Biochemist: A methionine on a helix sits at the heart of this site, on an HTH arsR-type domain-containing protein. The binder is a nanobody, and both chains are numbered sequentially.

Target: MADLFKALADSTRRIIMDELALRDGQTLFEICGRLAMIHELAMSRQAVSQHLAVLEDAGLVISRREGRYKLHHLDTAPLREIAERWPQTHTNDQGTNQ

Starting nanobody: EVQLVESGGGLVQPGGSLRLSCAASGFTSNPYYNIHWVRRAPGKGEELVARLASLFGYTYYADSVKGRFTISADISKNTAYLQMNSLRVEDTAVYYCARRDFYVIGDDFYITPDHWGQGTLVTVSS

The predicted pose of the binder on its target:
Amino acid sequence: MADLFKALADSTRRIIMDELALRDGQTLFEICGRLAMIHELAMSRQAVSQHLAVLEDAGLVISRREGRYKLHHLDTAPLREIAERWPQTHTNDQGTNQ
Amino acid sequence: EVQLVESGGGLVQPGGSLRLSCAASGFTSNPYYNIHWVRRAPGKGEELVARLASLFGYTYYADSVKGRFTISADISKNTAYLQMNSLRVEDTAVYYCARRDFYVIGDDFYITPDHWGQGTLVTVSS
């Protein structure tokens, strides 16, 4: 839980997750290119790799060797823990059952 | 030598349309570039109007032009376009096309300085 909130706190890491949601399974090079060209974040490969490591430690990114490439994949399953931490029951007047 | 030449400016009534062109020459096989349209109105600074990233077809529009302007490119003609519809007096400005290339050294992306066109005047007046 603490690592998950830490991972989400950084705006660059949220942007990385957004890009992986749009196109899953990217190399480090592809992620760096999207950050530079779309988001104007011309970061070093090493800096982006450190962000990916934080996301991996939180379970939000999974890296797999697929052929000669290391591909990064988004995994949003850990976000369910946040959604379930403060559950709220719908009790409004429209469509309310018994 | 990389050269950008804008065209298509002119005088138009409010509500009218114009299509600006940005013809590029001297570009070689670099797949990583952005095309920008920037405008400068009298008494105002530069405003980024629209941007197209060559990778993934990403576009950006300033809030002042969303829904009215469309950036596009025709790769076979080395030309970018800005379609301007529903023009307003506030759109009066000199419009500049710019291209920013990205290059990779080792595994790092680097941004180059922009290449700029000379500008084309758009006047929206009754």

Structural biologist: Nothing here comes from an assay; structures and binding effects alike are predictions. Each design mutates the reference, the best nanobody so far, and replaces it only by ranking higher.

Biochemist: Would the nanobody lose grip with Tyr58 to Val?

Structural biologist: Yes, its predicted grip loosens. Tyr58, in CDR2, rests against the target's Ile38. The variant has no reliable modelled placement, but valine may be too short to reach.

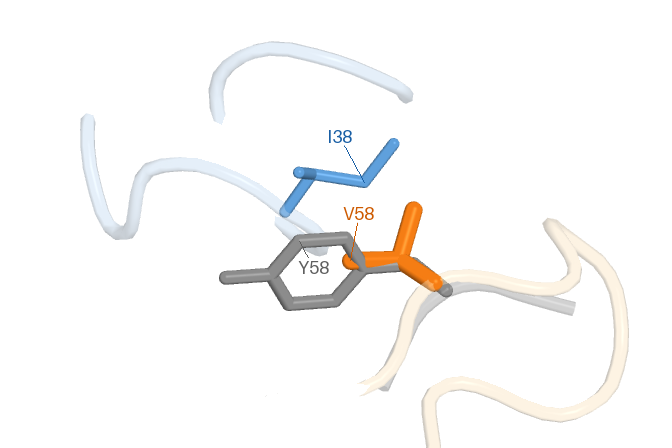
Tyr58 to Val overlaid on the reference pose near target Ile38, with the old side chain gray, the new orange and target residues blue. Throughout, dashed lines are the polar contacts of just the one model drawn; some don't hold up in repeat predictions, and the text doesn't count them.

Biochemist: Suppose I claim Val104 to Phe makes a better binder. Do you agree?

Structural biologist: I disagree; it is predicted to bind worse. Val104, in CDR3, meets the target's Phe29. A ring may crowd that spot, though its position is uncertain.

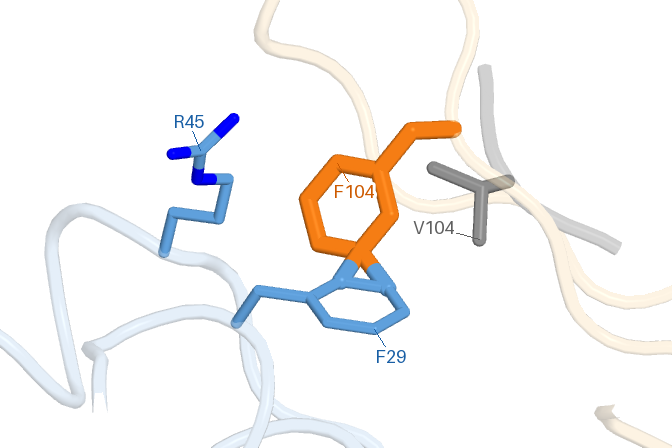
Val104 to Phe, with target Phe29 and Arg45.

Biochemist: Would you expect Tyr58 to Met to loosen the hold?

Structural biologist: Yes, the computed hold loosens, with no clear docking. Methionine is longer than valine, so perhaps the target's Ile38 suits a flat ring more than length alone.

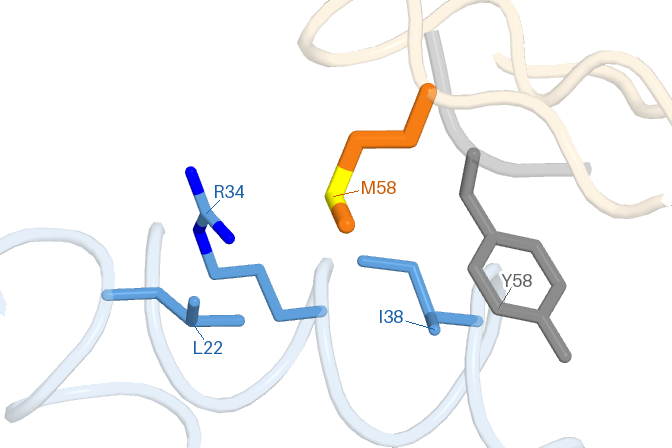
Tyr58 to Met, with target Leu22, Arg34 and Ile38.

Biochemist: Rank Phe109 to Asn against the reference: which binds more strongly?

Structural biologist: The reference, by a wide predicted margin. Phe109 in CDR3 covers the target's Phe29, Cys32, Gly33 and Ala36, where small side chains leave room on the helix. The variant cannot be placed reliably; polar asparagine probably fills that hydrophobic hollow poorly.

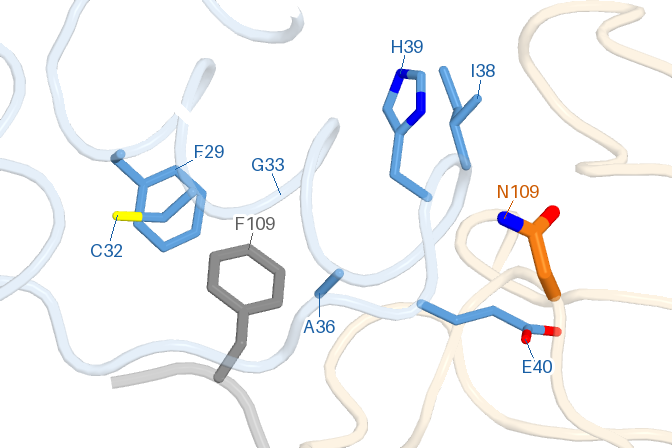
Phe109 to Asn overlaid on the reference pose, near target Phe29, Cys32, Gly33 and Ala36.

Biochemist: Is the nanobody a worse binder after Tyr32 to Phe?

Structural biologist: Yes, far worse in the prediction. Tyr32 in CDR1 lies against the target's Phe29 and Met37. Only a hydroxyl goes, yet no convincing complex remains, which those contacts don't explain.

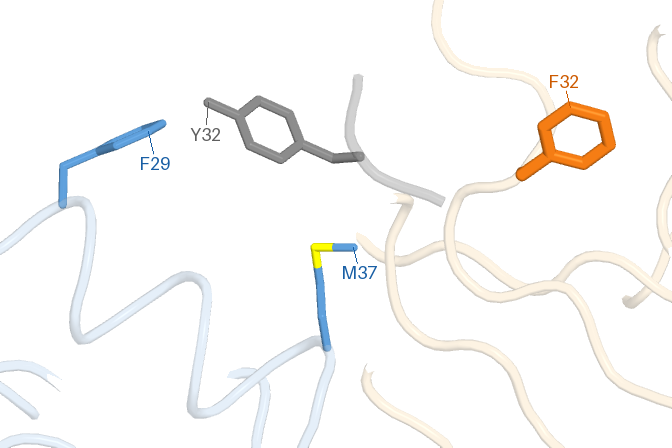
Tyr32 to Phe overlaid on the reference pose, near target Phe29 and Met37.

Biochemist: Does Asp107 to Gly strengthen binding?

Structural biologist: Yes, predicted binding strengthens, and this becomes the reference. Asp107 in CDR3 packs against the target's Arg45 and forms a salt bridge with it, while glycine only grazes target Phe29 and Arg45. The nanobody's Asp108 takes over the bridge, perhaps helped by a more flexible loop.

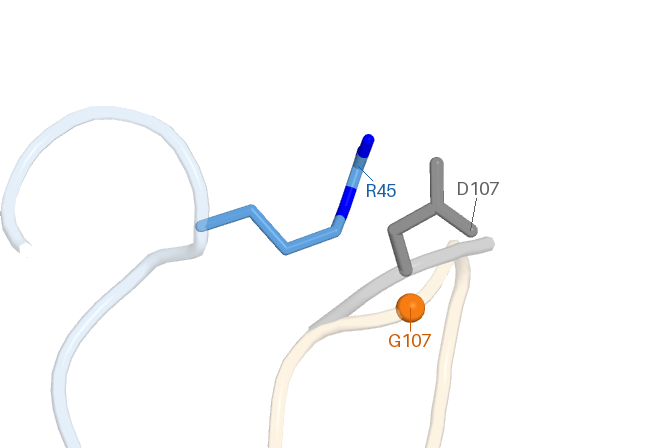
Asp107 to Gly, with target Arg45.

Biochemist: If Phe56 became Ser, would the nanobody lose grip?

Structural biologist: Yes, the modelled grip loosens. Phe56 in CDR2 lies over the target's Gly33, Arg34 and Met37. With serine the nanobody docks differently, the new residue touching target Ile15 and hydrogen-bonding to His39. That seems a poor trade for the ring's broad contact.

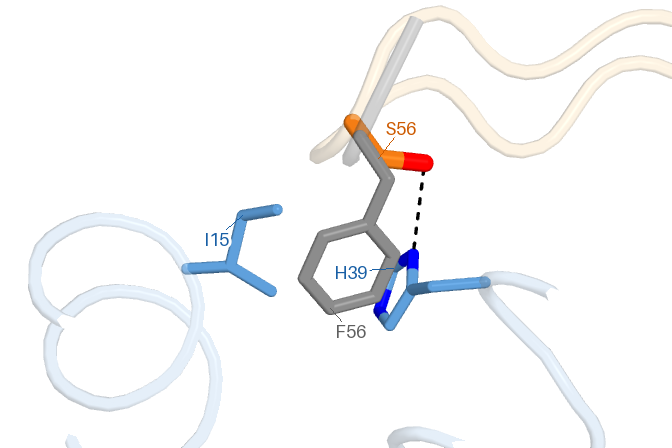
Phe56 to Ser near target Ile15 and His39, with the old binder overlaid on the new pose.

Biochemist: Claim: Gly106 to Trp, Gly107 to Asp and Phe109 to Trp together improve binding. Agree or disagree?

Structural biologist: Disagree; predicted binding is far worse, with no settled arrangement. In the reference, Gly106's backbone hydrogen-bonds to target Arg45, Gly107 brushes it, and Phe109 fills the helical hollow. Two tryptophans may overcrowd CDR3, but no mutation can be singled out.

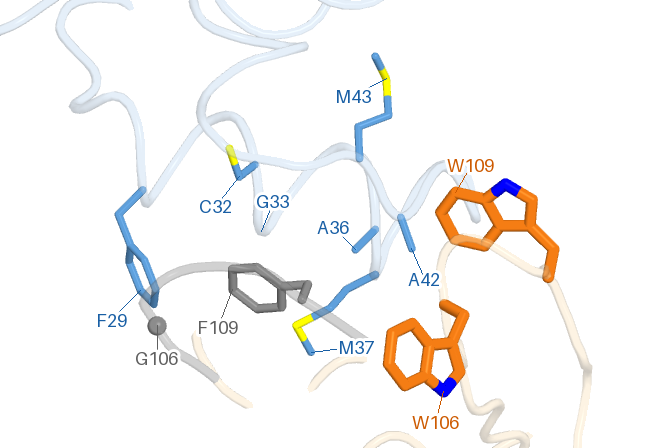
Phe109 to Trp and Gly106 to Trp overlaid on the reference pose, near target Phe29, Ala36 and Met43.

Biochemist: Would you expect Gly106 to Arg, Gly107 to Ala and Ile111 to Met to loosen the hold?

Structural biologist: Yes, the predicted hold loosens greatly. Both glycines adjoin the target's Arg45, and Ile111 in CDR3 leans on target loop residues Glu40 and Ala42. The new contacts are unresolved; charge repulsion, lost flexibility or altered packing could each contribute.

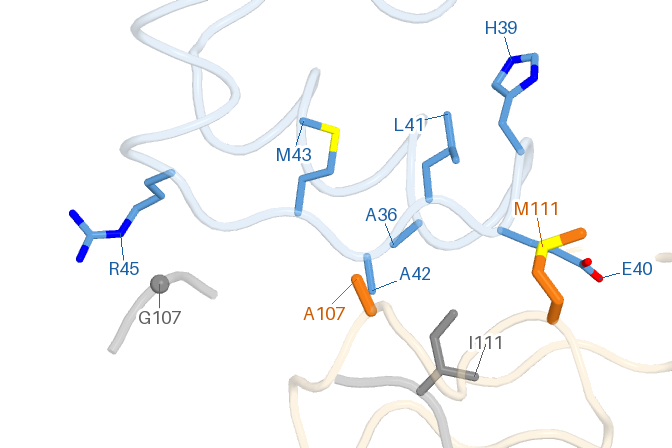
Gly107 to Ala and Ile111 to Met overlaid on the reference pose, near target Glu40, Ala42 and Arg45.

Biochemist: Which binds more strongly, the reference or a design with Gly106 to Gln, Phe109 to Ile and Ile111 to Tyr?

Structural biologist: The reference is computed to be much stronger. This design alters CDR3 where it meets the target's Arg45, helical hollow and loop, and yields no trustworthy complex. Losing Phe109's ring may matter, but the effects are entangled.

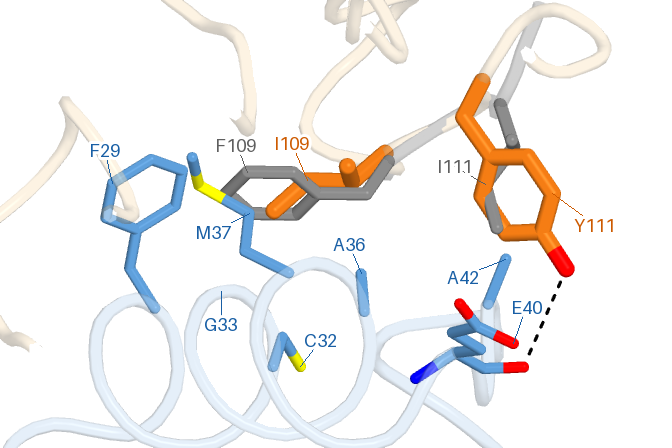
Phe109 to Ile and Ile111 to Tyr, with target Phe29, Ala36, Glu40 and Ala42.

Biochemist: Is binding worse after Asn34 to Gly, Phe56 to Leu and Phe109 to Gln?

Structural biologist: Yes, it is expected to be far worse. Asn34 in CDR1 hydrogen-bonds to the backbone of target Met37, and both phenylalanines lie on that helix. The variant's placement is unclear, plausibly because several anchors go together.

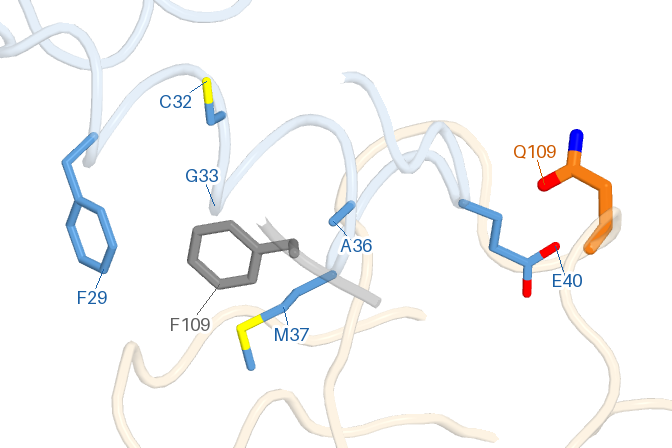
Phe109 to Gln overlaid on the reference pose, near target Phe29, Cys32, Gly33 and Ala36.

Biochemist: Does Ile111 to Thr strengthen binding?

Structural biologist: No, modelled binding gets much weaker, and the docking becomes uncertain. Threonine is branched like isoleucine but smaller and polar, so it probably packs less well against the target's Glu40 and Ala42.

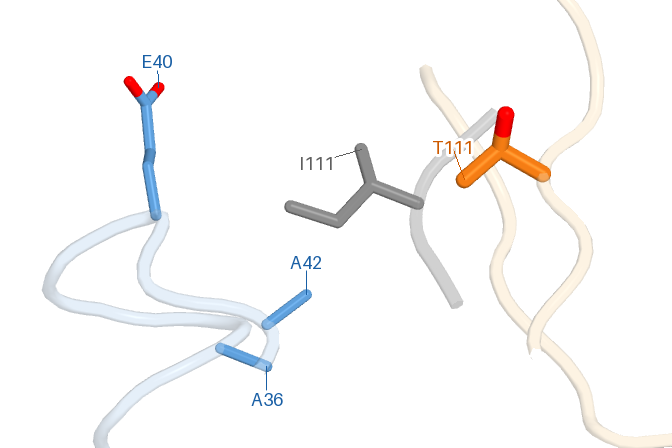
Ile111 to Thr overlaid on the reference pose, near target Ala36, Glu40 and Ala42.

Biochemist: Would a design with Tyr103 to Leu lose grip?

Structural biologist: No, its predicted grip tightens, making it the reference. Neither side chain at this CDR3 position touches the target consistently, so contacts don't explain the gain. An effect on loop shape is possible.

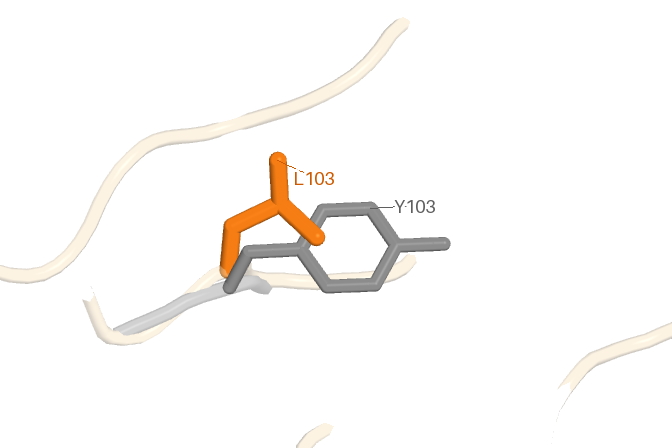
Tyr103 to Leu, with no target residue close enough to draw.

Biochemist: Say I claim Ile111 to Pro binds better. Do you agree?

Structural biologist: No, it is predicted to bind far worse. Proline keeps the contact with target Ala42 but loses Glu40, while the nanobody's Tyr58 picks up target Leu22 and a hydrogen bond to Glu19. Those additions apparently don't compensate in this sequence.

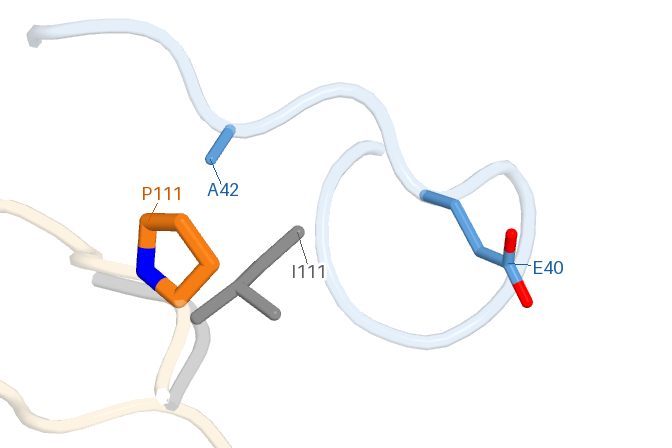
Ile111 to Pro, with target Glu40 and Ala42.

Biochemist: Should Phe56 to Leu, Arg100 to Thr and Asp108 to Ile loosen the hold?

Structural biologist: Yes, the computed hold loosens sharply. Leu56 still meets the target's Arg34, Met37 and Ile38, adding a backbone hydrogen bond to Arg34 but losing Gly33. In CDR3, Arg100's salt bridge to target Glu40 disappears. So do Asp108's packing on target Ser44 and its bridge and hydrogen bond to Arg45; isoleucine merely skims target Met43 and Arg45. The lost charge pairs are plausible causes, though neither is isolated.

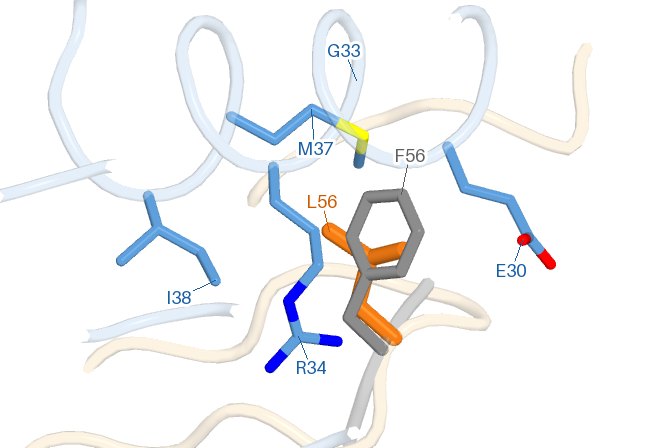
Phe56 to Leu, with target Gly33, Arg34, Met37 and Ile38.

Biochemist: How does a design with Ser54 to Val, Gly107 to Asp and Ile111 to Pro rank against the reference?

Structural biologist: It appears stronger in the prediction and becomes the reference. Val54 in CDR2, like serine, only brushes target Met37. Asp107 settles against target Phe29 and Arg45, and Pro111 keeps only target Ala42. Around the target's Met37, the nanobody's Asn34 and Ala53 gain packing and its Arg51 hydrogen-bonds to the backbone. Meanwhile, nanobody Tyr32 leaves target Phe29 and Met37, and Arg51 loses its salt bridge to target Glu40. Since proline alone fares badly, the mutations seem to depend on one another.

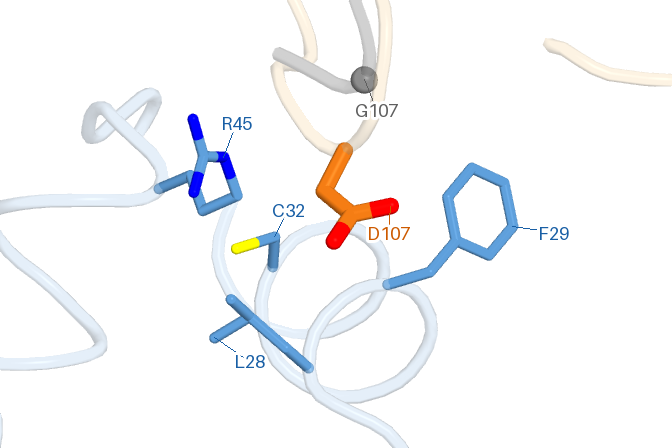
Gly107 to Asp, with target Leu28, Phe29, Cys32 and Arg45.

Biochemist: Is it a worse binder after Tyr33 to Ile?

Structural biologist: No, predicted binding is about the same, so the reference stays. Either residue at this CDR1 position hardly reaches target Met37. The nanobody's Asp107 gains a salt bridge to target Arg45, without evident benefit.

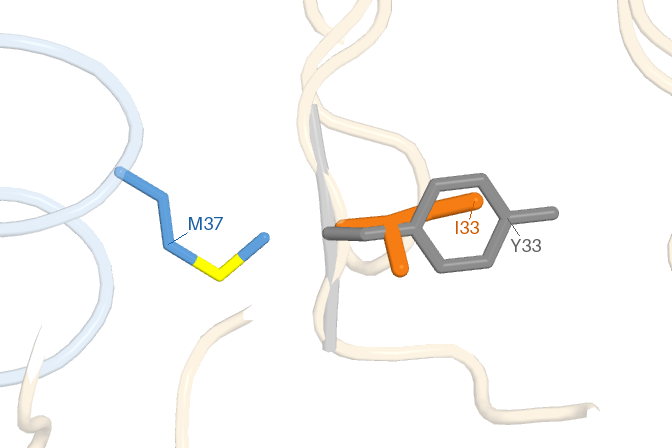
Tyr33 to Ile, with target Met37.

Biochemist: Does Phe56 to Arg strengthen binding?

Structural biologist: No, computed binding gets far weaker. The ring spans the target's Gly33, Arg34, Met37 and Ile38. No dependable complex emerges with arginine, whose charge probably suits neither that hydrophobic patch nor target Arg34.

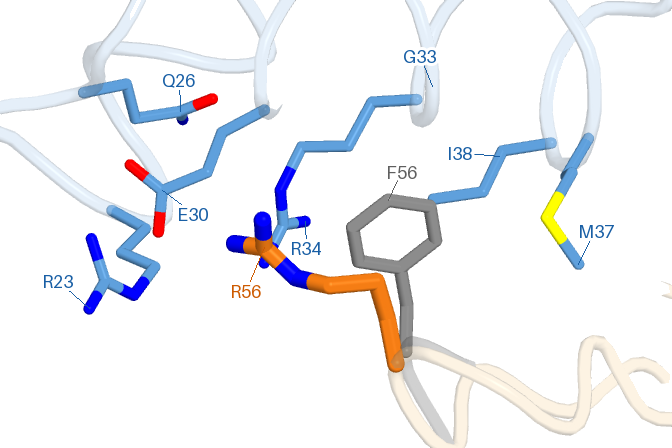
Phe56 to Arg overlaid on the reference pose, near target Gly33, Arg34, Met37 and Ile38.

Biochemist: Which design ranks best overall?

Structural biologist: The one carrying Ser54 to Val, Tyr103 to Leu and Ile111 to Pro, with Asp107 as at the start. It is predicted to bind far better than the starting nanobody, through a confidently modelled interface.

Its sequence: EVQLVESGGGLVQPGGSLRLSCAASGFTSNPYYNIHWVRRAPGKGEELVARLAVLFGYTYYADSVKGRFTISADISKNTAYLQMNSLRVEDTAVYYCARRDFLVIGDDFYPTPDHWGQGTLVTVSS

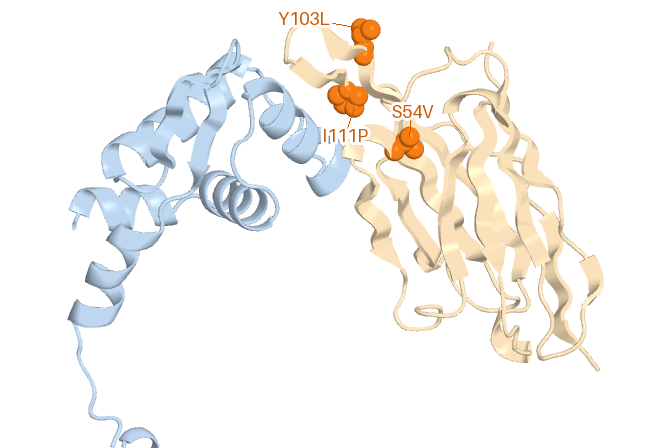
The whole final complex, target pale blue and nanobody pale orange, with side chains that differ from the start as orange spheres.

Biochemist: So what does this target want from a binder?

Structural biologist: The predictions favor hydrophobic cover for the target's helix from Phe29 to Ile38. On the nanobody, that means phenylalanines at 56 and 109, tyrosine at 58 and a compact valine at 104. The target's Met37 is further enclosed by the nanobody's Ala53, Leu55 and Phe102, with its Asn34 and Arg51 bonding to the backbone there, although none of these is varied alone. Along the target's loop, the predictions favor keeping nanobody Asp108 by target Ser44 and Arg45, and isoleucine at 111 by target Ala42, or proline when Val54 and Asp107 accompany it.

They disfavor polar or charged replacements for Phe56 and Phe109, a ring at 104, threonine at 111, and combinations that put large side chains at 106. Even removing Tyr32's hydroxyl is costly in the starting sequence, so each mutation is best judged in the design that carries it.